Gluconokinase, here from Pseudomonadota, is the enzyme that phosphorylates gluconate. The site on it is built from several helices and loops, along with a few strand residues, and mixes hydrophobic and charged side chains.

Target sequence: MIVIIMGVAGSGKTTIGKQLAARLGCGFSDADEFHSEANKQKMARGIALDDEDRQPWLEAMRDAIKAQRKQGHDWVFACSALKRRYRQLLSGGDEQVMWVYLDGSEDLLLERLTKRAGHFFDPRLLRSQLQTLEAPREDEAIRVDITPSPEEIVETLMKRLSRAEASG

Starting binder, a nanobody of 119 residues: QVKLQESGGGLVQPGESLTLSCAVSVRIGSFDAMGWYRQAPGKQREMVASIIRDGSTYYLDSVKGRFTVSRDNTKNTVKLQMNSLKPEDTAIYYCNAYRDTWNDFKHYWGQGTQVTVSS

The predicted pose of the binder on its target:
């Protein structure tokens, strides 16, 4: 079972992803692990990444997903995956890749980002992500509200993933 | 590897000034925001001053008019000019930067520099 947890910044992708992977007894990978050496050097030099830099990042993660699938491993990935075309590339047409969408209001997301940053976060950065987000359809992803605790969210996911696997 | 190193802390008398400096091991133009946070004993860490990519600045209310944050993209530094220091400004001051890495906003912290304003 390959699970990809998506959502905007502040939605809890890494926290939920790590806890879910622990409950499934499997590995976890964060999308930041897949930046190319070129992207890492650009960031180290203070150069902003552009859309051309995104393609090799997505392809590296797709290849990692394929590798875990081929080895028969369960695995959890965290990736914002805000556009539908990013999600389609990552899945590679494999309907057995399970998507989870962590859904939260702008106010809740900003509150969490502000707390993480210690009292300040530029709300324009969150708004930009929300404007970019092409929310998945009900048949594309398991949508989960982020208001409950991480532990409650993971319990919900365990039940929903069990049902989805059984019916699929 | 992103590294932030603070300097300029020390012991001063009330009313005196200090300039904190943060040297960054990478060009700072990639960060969405940079700034200064402080933590006094027994208190939570709080934002003191922040400077955004577009040059906008934000300050904790109790330091407005006394503290000024600035950055120098050429020298890869962020500075905090602290004037009219008060005993309540006593804290460890941390440099912070954050940026979008396409999955989340990643924060980078310095080790901190002590500022002590004698009472």
């Amino acid at each position: 079972m390959i699970v990809i947890i998506m959502g905007v910044a502040g939605s809890g992708k890494t926290t939920i992803g790590k806890q879910l992977a622990a409950r499934l007894g499997c590995g976890f990978s964060d999308a930041d692990e897949f930046h190319s050496e070129a992207n890492k050097q650009k960031m180290a030099r203070g150069i902003a990444l552009d859309d051309e830099d995104r393609q090799p990042w997505l392809e590296a993660m797709r290849d990692a997903i394929k590798a875990q699938r081929k080895q028969g491993h369960d695995w959890v990935f965290a990736c914002s995956a805000l556009k539908r075309r990013y999600r389609q590339l990552l899945s590679g047409g494999d309907e057995q890749v399970m998507w989870v969408y962590l859904d939260g209001s702008e106010d809740l997301l900003l509150e969490r980002l502000t707390k993480r940053a210690g009292h300040f976060f530029d709300p324009r950065l969150l708004r930009s992500q929300l404007q970019t987000l092409e929310a998945p359809r009900e048949d594309e992803a398991i949508r989960v509200d982020i208001t409950p605790s991480p532990e409650e969210i993971v319990e919900t996911l365990m039940k929903r993933l069990s049902r989805a696997e059984a019916s699929g | 590897q992103v590294k932030l190193q603070e300097s300029g802390g020390g012991l001063v008398q009330p009313g005196e000034s200090l300039t904190l400096s943060c040297a960054v091991s990478v060009r700072i133009g990639s960060f969405d925001a940079m700034g200064w946070y402080r933590q006094a004993p027994g208190k939570q860490r709080e934002m003191v001053a922040s400077i955004i990519r577009d040059g906008s600045t934000y300050y904790l209310d109790s330091v407005k008019g006394r503290f000024t944050v600035s950055r120098d993209n050429t020298k890869n530094t962020v500075k905090l000019q602290m004037n009219s220091l008060k005993p309540e400004d006593t804290a460890i001051y941390y440099c912070n930067a954050y940026r979008d890495t396409w999955n989340d906003f990643k924060h980078y912290w310095g080790q901190g520099t002590q500022v002590t304003v004698s009472s």

Residues are numbered sequentially along each chain, not by an antibody scheme. None of these binders has been made or tested, so every structure and outcome is computed. Each round applies one or two substitutions to the incumbent, the best design so far.

## Round 1: Ala33Leu + Trp102Gly

Judged against the starting design, Ala33Leu + Trp102Gly confers improved predicted binding. In CDR1, Ala33 has no lasting contact, whereas leucine reaches the target's Asp122 and Leu125. In CDR3, glycine gives up tryptophan's packing against the target's His35, Leu49, Asp53, Arg54 and Trp57 but keeps the backbone hydrogen bond to Ser80. The binder's Ser50 also gains a hydrogen bond to Asp122. Better hydrophobic cover for Leu125 may help, but neither substitution is tested alone. Both are carried forward.

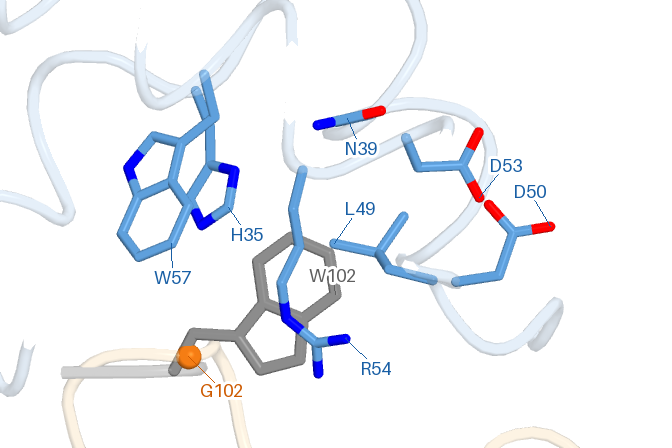
Trp102Gly near the target's His35, Leu49, Arg54 and Trp57, with the old side chain gray, the new residue orange and target residues blue. Dashes in these pictures mark polar contacts in a single prediction; only those that persist from model to model count as bonds in the text.

## Round 2: Ile52Thr

With Ile52Thr, predicted binding weakens. Ile52 in CDR2 lies against the target's Arg124, which the smaller threonine only grazes. Arginine has a hydrocarbon stem beneath its charge, and isoleucine probably covers it better. The incumbent stays.

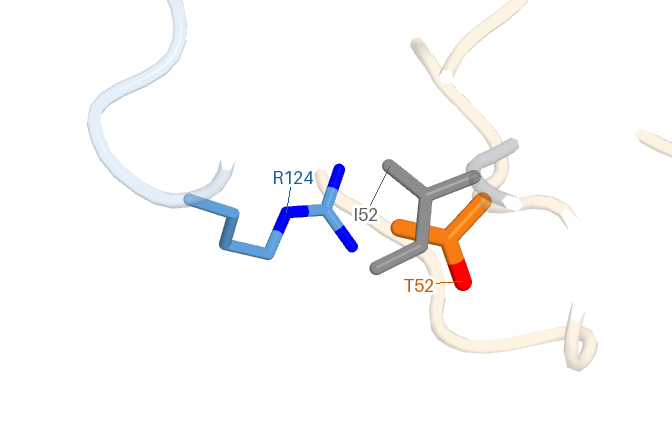
Ile52Thr beside the target's Arg124.

## Round 3: Ser50Tyr

Introducing Ser50Tyr greatly decreases predicted affinity. Ser50 in CDR2 hydrogen-bonds to the target's Asp122 and Arg124. Tyrosine keeps a bond to Asp122 and packs against it and Phe120, but loses Arg124, while the binder's Leu33, Tyr37 and Met47 each lose a contact. The ring seems to crowd a spot suited to a small hydroxyl, and serine is retained.

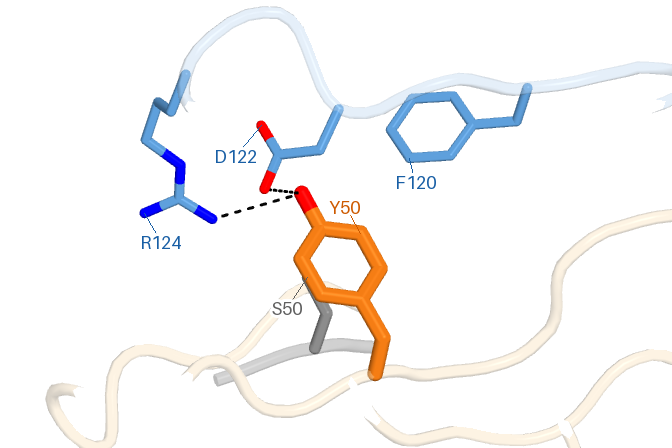
Ser50Tyr among the target's Phe120, Asp122 and Arg124.

## Round 4: Asp32Leu

Our model estimates that Asp32Leu diminishes binding. The binder's Asp32, in CDR1, only brushes the target's Leu125, and leucine packs against it properly. Elsewhere, however, two hydrogen bonds disappear, from the binder's Ser56 to Arg124 and from its Asp100 to Gln129. The local gain may not cover that cost, and the incumbent stands.

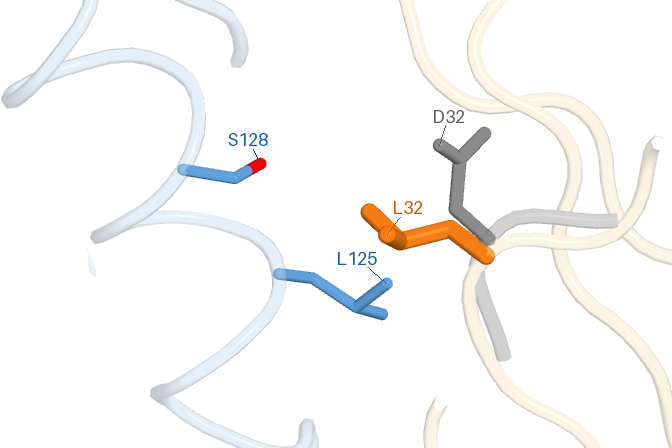
Asp32Leu near the target's Leu125 and Ser128.

## Round 5: Arg27Lys + Tyr98Leu

Against the incumbent, Arg27Lys + Tyr98Leu confers diminished predicted binding. Lys27 in CDR1 preserves the backbone hydrogen bond to the target's Arg45 but no longer rests on Gly46. In CDR3, Tyr98 touches the target's Phe121 and Leu125, whereas leucine reaches only Leu125. Either loss could matter, and neither substitution is kept.

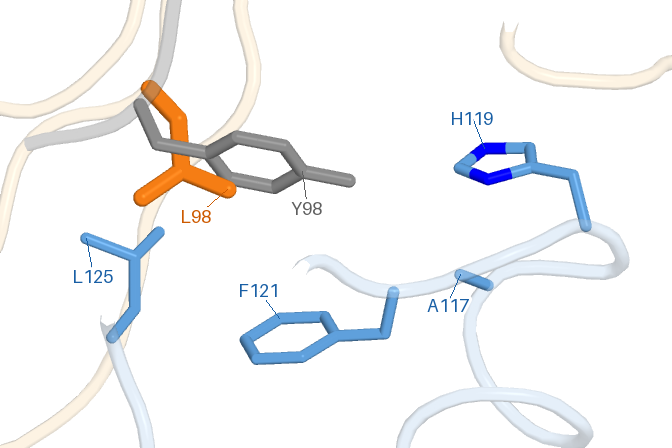
Tyr98Leu near the target's His119, Phe121 and Leu125.

## Round 6: Ser50Ile

With Ser50Ile, predicted binding weakens sharply. Isoleucine packs on the target's Phe120 but has no hydroxyl for Asp122 or Arg124. The binder shifts on the target, and its Val26 and Arg27 lose contacts at Arg45 and Gly46. As with tyrosine, extra packing appears a poor exchange for serine's two bonds, so Ser50 remains.

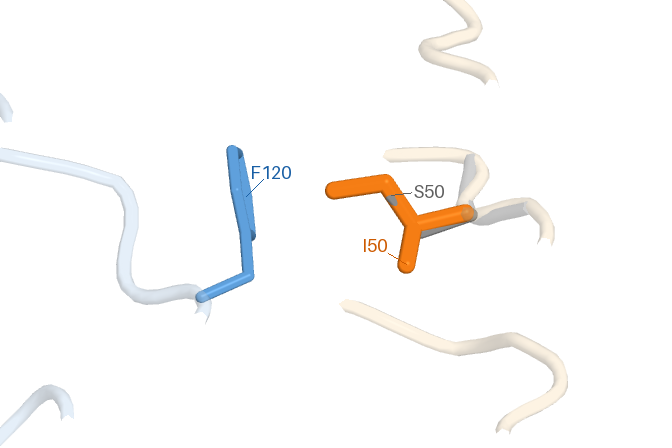
Ser50Ile near the target's Phe120, with the old binder laid onto the new pose.

## Round 7: Leu33Met + Gly102Phe

Introducing Leu33Met + Gly102Phe leaves predicted affinity about the same. Met33 still meets the target's Leu125 but not Asp122. Phe102 keeps the backbone bond to Ser80 and recovers all the packing that tryptophan had. Meanwhile, the binder's Arg27, Asp100 and Thr101 each lose a hydrogen bond, and its Tyr98 gains one. Gains and losses may cancel, and the incumbent is kept.

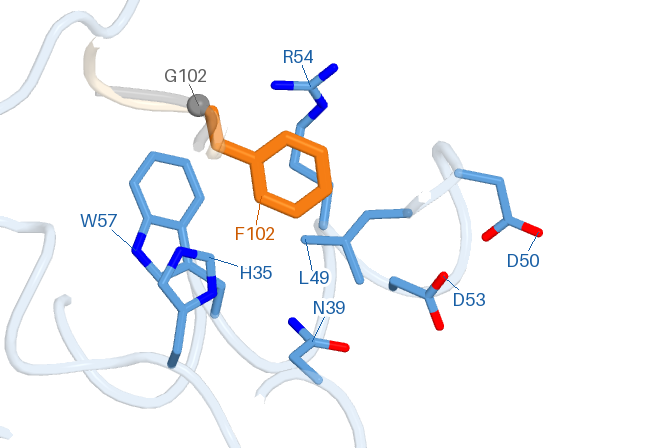
Gly102Phe near the target's His35, Leu49, Asp53, Arg54 and Trp57.

## Round 8: Tyr58Glu + Arg99Leu

The model estimates that Tyr58Glu + Arg99Leu makes little difference to binding. Position 58 in CDR2 trades packing on the target's Phe120 for packing on Arg124. In CDR3, Leu99 forfeits arginine's hydrogen bond to the backbone of the target's Met43, but still packs there and adds Gly46 and Ala48. These look like roughly even exchanges overall, and neither is carried forward.

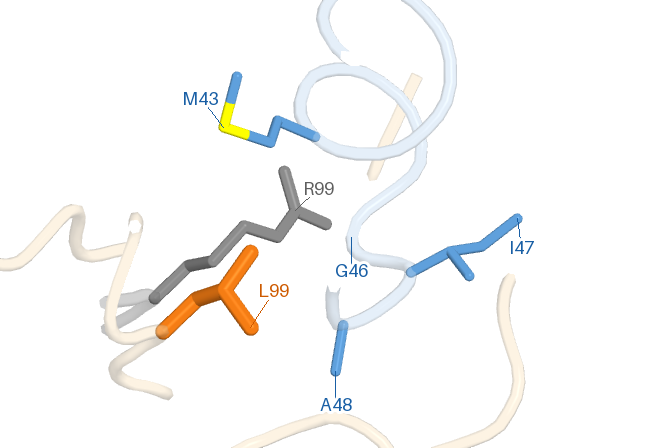
Arg99Leu beside the target's Met43, Gly46, Ile47 and Ala48.

## Round 9: Phe105Met

Compared with the incumbent, Phe105Met confers greatly diminished predicted binding. Phe105 in CDR3 sits among the target's Ala9, Phe121, Leu125 and Gln129, and methionine holds only the last two. Hydrophobicity alone seems insufficient: a broad, rigid ring spans this patch in a way that a flexible chain does not. Phenylalanine stays.

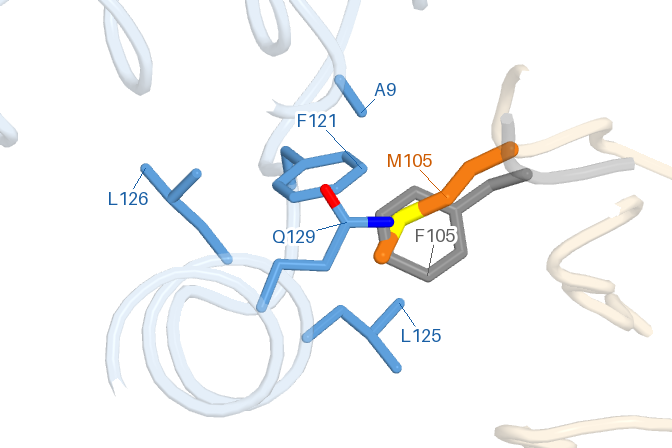
Phe105Met among the target's Ala9, Phe121, Leu125 and Gln129.

## Round 10: Asp32Phe + Tyr58Thr

With Asp32Phe + Tyr58Thr, predicted binding weakens. The binder's Phe32 gains packing on the target's Leu125 and Ser128, while Thr58 leaves Phe120 and hydrogen-bonds to Arg124. The same Ser56 and Asp100 hydrogen bonds vanish as with Asp32Leu. This suggests that a hydrophobic residue at 32 unsettles the interface, although Thr58 may contribute. The pair is dropped.

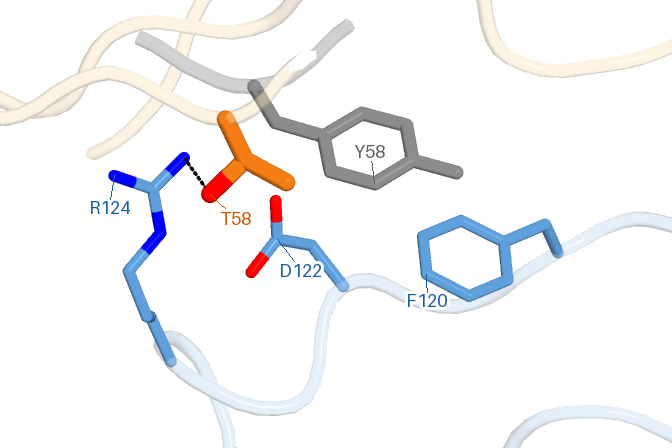
Tyr58Thr near the target's Phe120, Asp122 and Arg124.

## Round 11: Val26Ala + Ser50Tyr

Introducing Val26Ala + Ser50Tyr greatly lowers predicted affinity. The model cannot place this binder reliably, so there are no new contacts to read. In the incumbent, Val26 of CDR1 rests on the target's Arg45 and Gly46. Since Ser50Tyr alone is already very costly, we learn little about alanine at 26. The incumbent is unchanged.

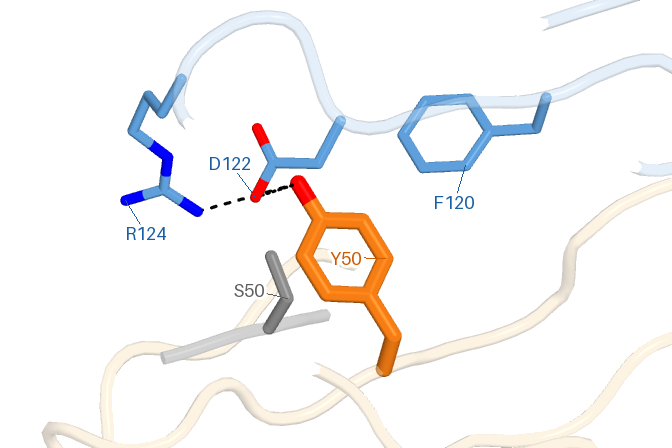
Ser50Tyr with the target's Phe120, Asp122 and Arg124.

## Round 12: Thr101Val + Phe105Thr

Our model estimates that Thr101Val + Phe105Thr strongly diminishes binding, and it finds no trustworthy pose. Thr101 in CDR3 hydrogen-bonds to the target's Asp32 and, through its backbone, to His35. Valine has a similar shape but no hydroxyl, while threonine at 105 is much smaller than the ring it replaces. Either could be responsible, and both are discarded.

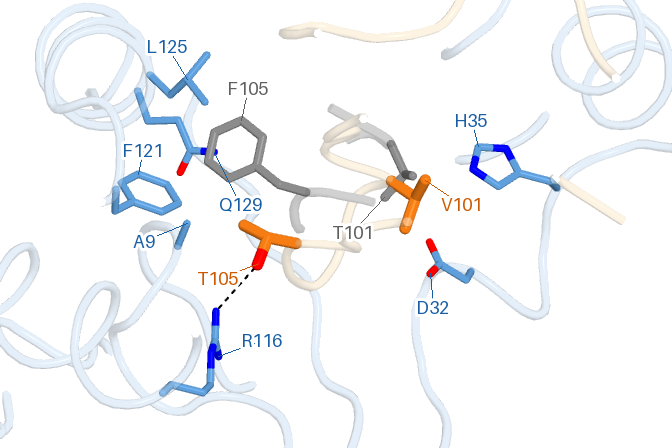
Thr101Val + Phe105Thr near the target's Asp32, His35, Phe121 and Leu125.

## Round 13: Arg53Pro

Judged against the incumbent, Arg53Pro confers weaker predicted binding. Arg53 in CDR2 makes only glancing contact with the target's Ala48, and proline makes no lasting contact. So small a change does not explain the result, though proline may strain the loop's backbone. Arginine is retained.

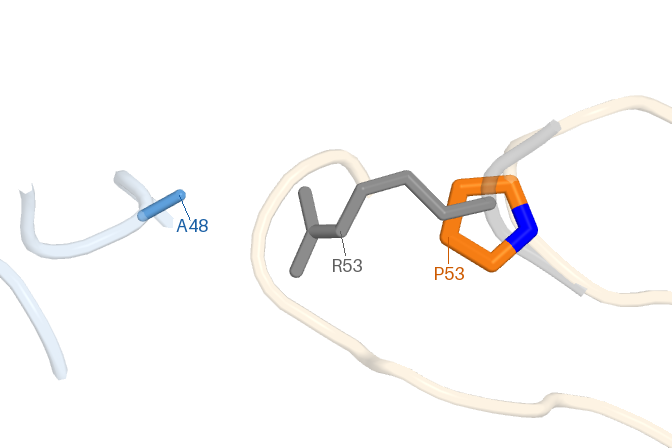
Arg53Pro near the target's Ala48.

## Round 14: Tyr98Phe + Phe105Ile

With Tyr98Phe + Phe105Ile, predicted binding falls steeply, and the binder's placement becomes uncertain. Both original residues pack on the target's Phe121 and Leu125. Position 98 loses only a hydroxyl, whereas 105 loses its ring. The result with Phe105Met makes isoleucine the likelier cause, but this pair cannot settle it. Neither is kept.

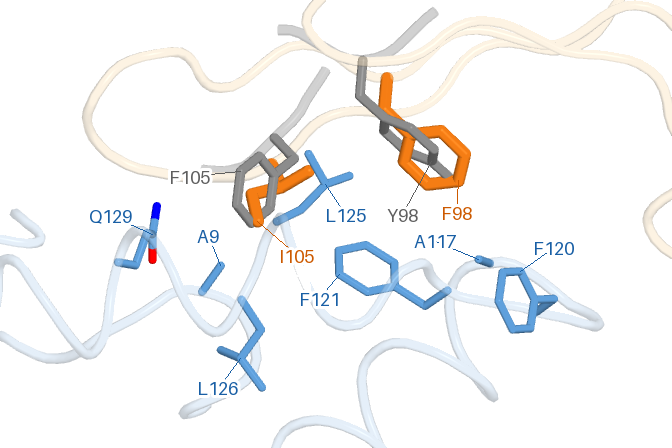
Tyr98Phe + Phe105Ile near the target's Ala9, Phe121, Leu125 and Gln129.

## Round 15: Thr57Lys

Introducing Thr57Lys greatly decreases predicted affinity. Thr57 in CDR2 scarcely reaches the target's Arg124, and lysine finds no stable partner. Farther off, the binder's Val26 and Arg27 lose contacts at Arg45 and Gly46. Repulsion from Arg124 is conceivable, but the local contacts do not account for so large an effect. The incumbent stays.

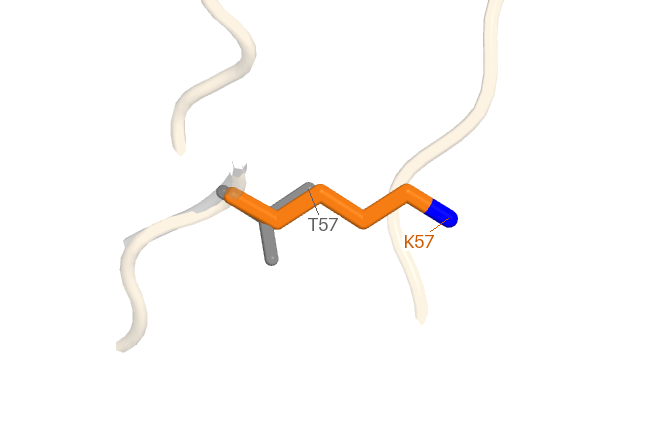
Thr57Lys, with the old binder laid onto the new pose and no target residue close enough to draw.

## Round 16: Asp104Gln

The model estimates that Asp104Gln diminishes binding. Asp104 in CDR3 forms a salt bridge with the target's Arg116. Neutral glutamine instead hydrogen-bonds to the target's Asp32, and the binder's Asp100 loses its bond to Gln129. The charge pair is probably worth more than its replacement, and aspartate remains.

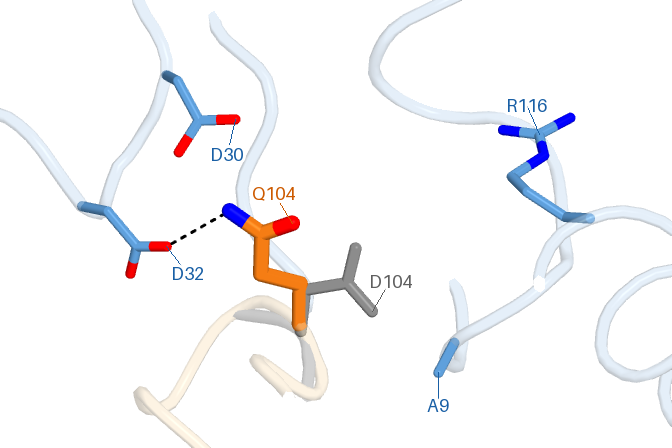
Asp104Gln near the target's Asp30, Asp32 and Arg116.

## Round 17: Ser30Ile + Ser50Arg

Relative to the incumbent, Ser30Ile + Ser50Arg confers much weaker predicted binding, with no dependable pose. Ser30 in CDR1 packs on the target's Gly46 and Ile47 and bonds to the Gly46 backbone through both its own backbone and its hydroxyl. Isoleucine removes that hydroxyl. Arginine at 50 puts bulk and positive charge beside the target's Arg124, which could suffice to explain the loss. Both serines stay.

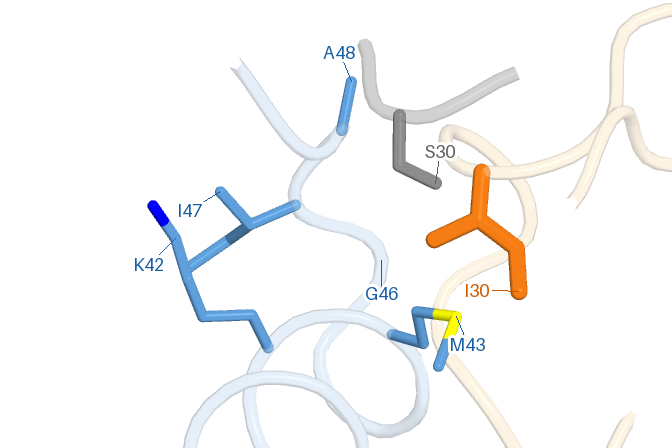
Ser30Ile beside the target's Met43, Gly46, Ile47 and Ala48.

## Round 18: His107Glu

With His107Glu, predicted binding improves. In the incumbent, His107 of CDR3 has no persistent target contact. Glutamate hydrogen-bonds to the target's His119, and the binder's Tyr98 now packs on that histidine too, although Met47 loses touch with Asp122. A carboxylate is a good acceptor for a histidine NH, so the gain plausibly comes from giving an idle position a partner. This substitution is carried forward.

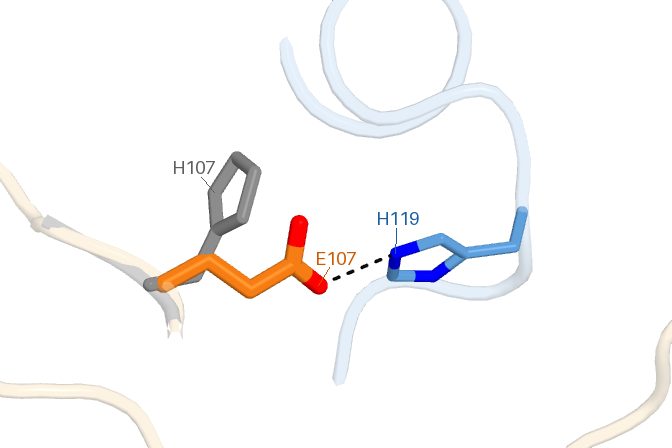
His107Glu beside the target's His119.

## The final design

The best design carries Ala33Leu + Trp102Gly + His107Glu. It is predicted to bind far better than the starting nanobody, and its interface is modelled with confidence.

Final sequence: QVKLQESGGGLVQPGESLTLSCAVSVRIGSFDLMGWYRQAPGKQREMVASIIRDGSTYYLDSVKGRFTVSRDNTKNTVKLQMNSLKPEDTAIYYCNAYRDTGNDFKEYWGQGTQVTVSS

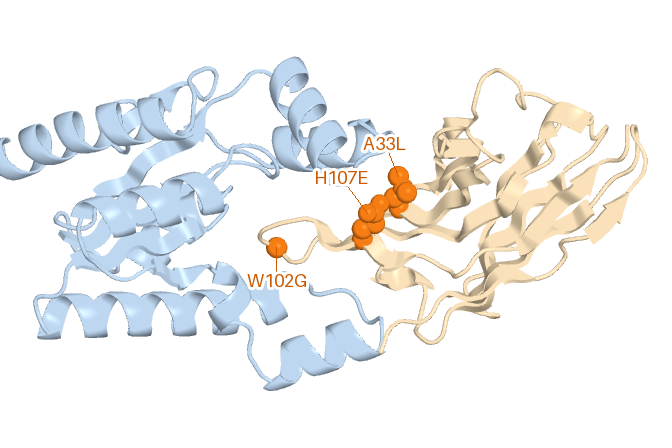
The final complex, with the target pale blue, the binder pale orange and the side chains that differ from the start as orange spheres.

The predictions favor a binder that engages the target's stretch from Arg116 to Gln129 with well-matched side chains. The patch around Phe121 and Leu125 is best served by phenylalanine at binder position 105, supported by Tyr98 and Leu33. Asp122 and Arg124 favor a small hydroxyl at 50, with hydrophobic Ile52 against the arginine. Acidic residues suit 104, opposite Arg116, and 107, opposite His119.

Elsewhere, the binder's Val26, Arg27 and Ser30 hold the target's Arg45 to Ile47, and its Thr101 and Asn103 supply hydrogen bonds, though none of these is varied alone. Position 102 bonds through its backbone and appears not to need a large side chain, while 58 and 99 tolerate at least one joint change.

The predictions argue against enlarging Ser50, removing the ring at 105, neutralizing Asp104 or making the binder's Asp32 hydrophobic. They also disfavor threonine at 52, proline at 53 and lysine at 57. On this target, added packing does not appear to pay when it disrupts the hydrogen bonds to Arg124.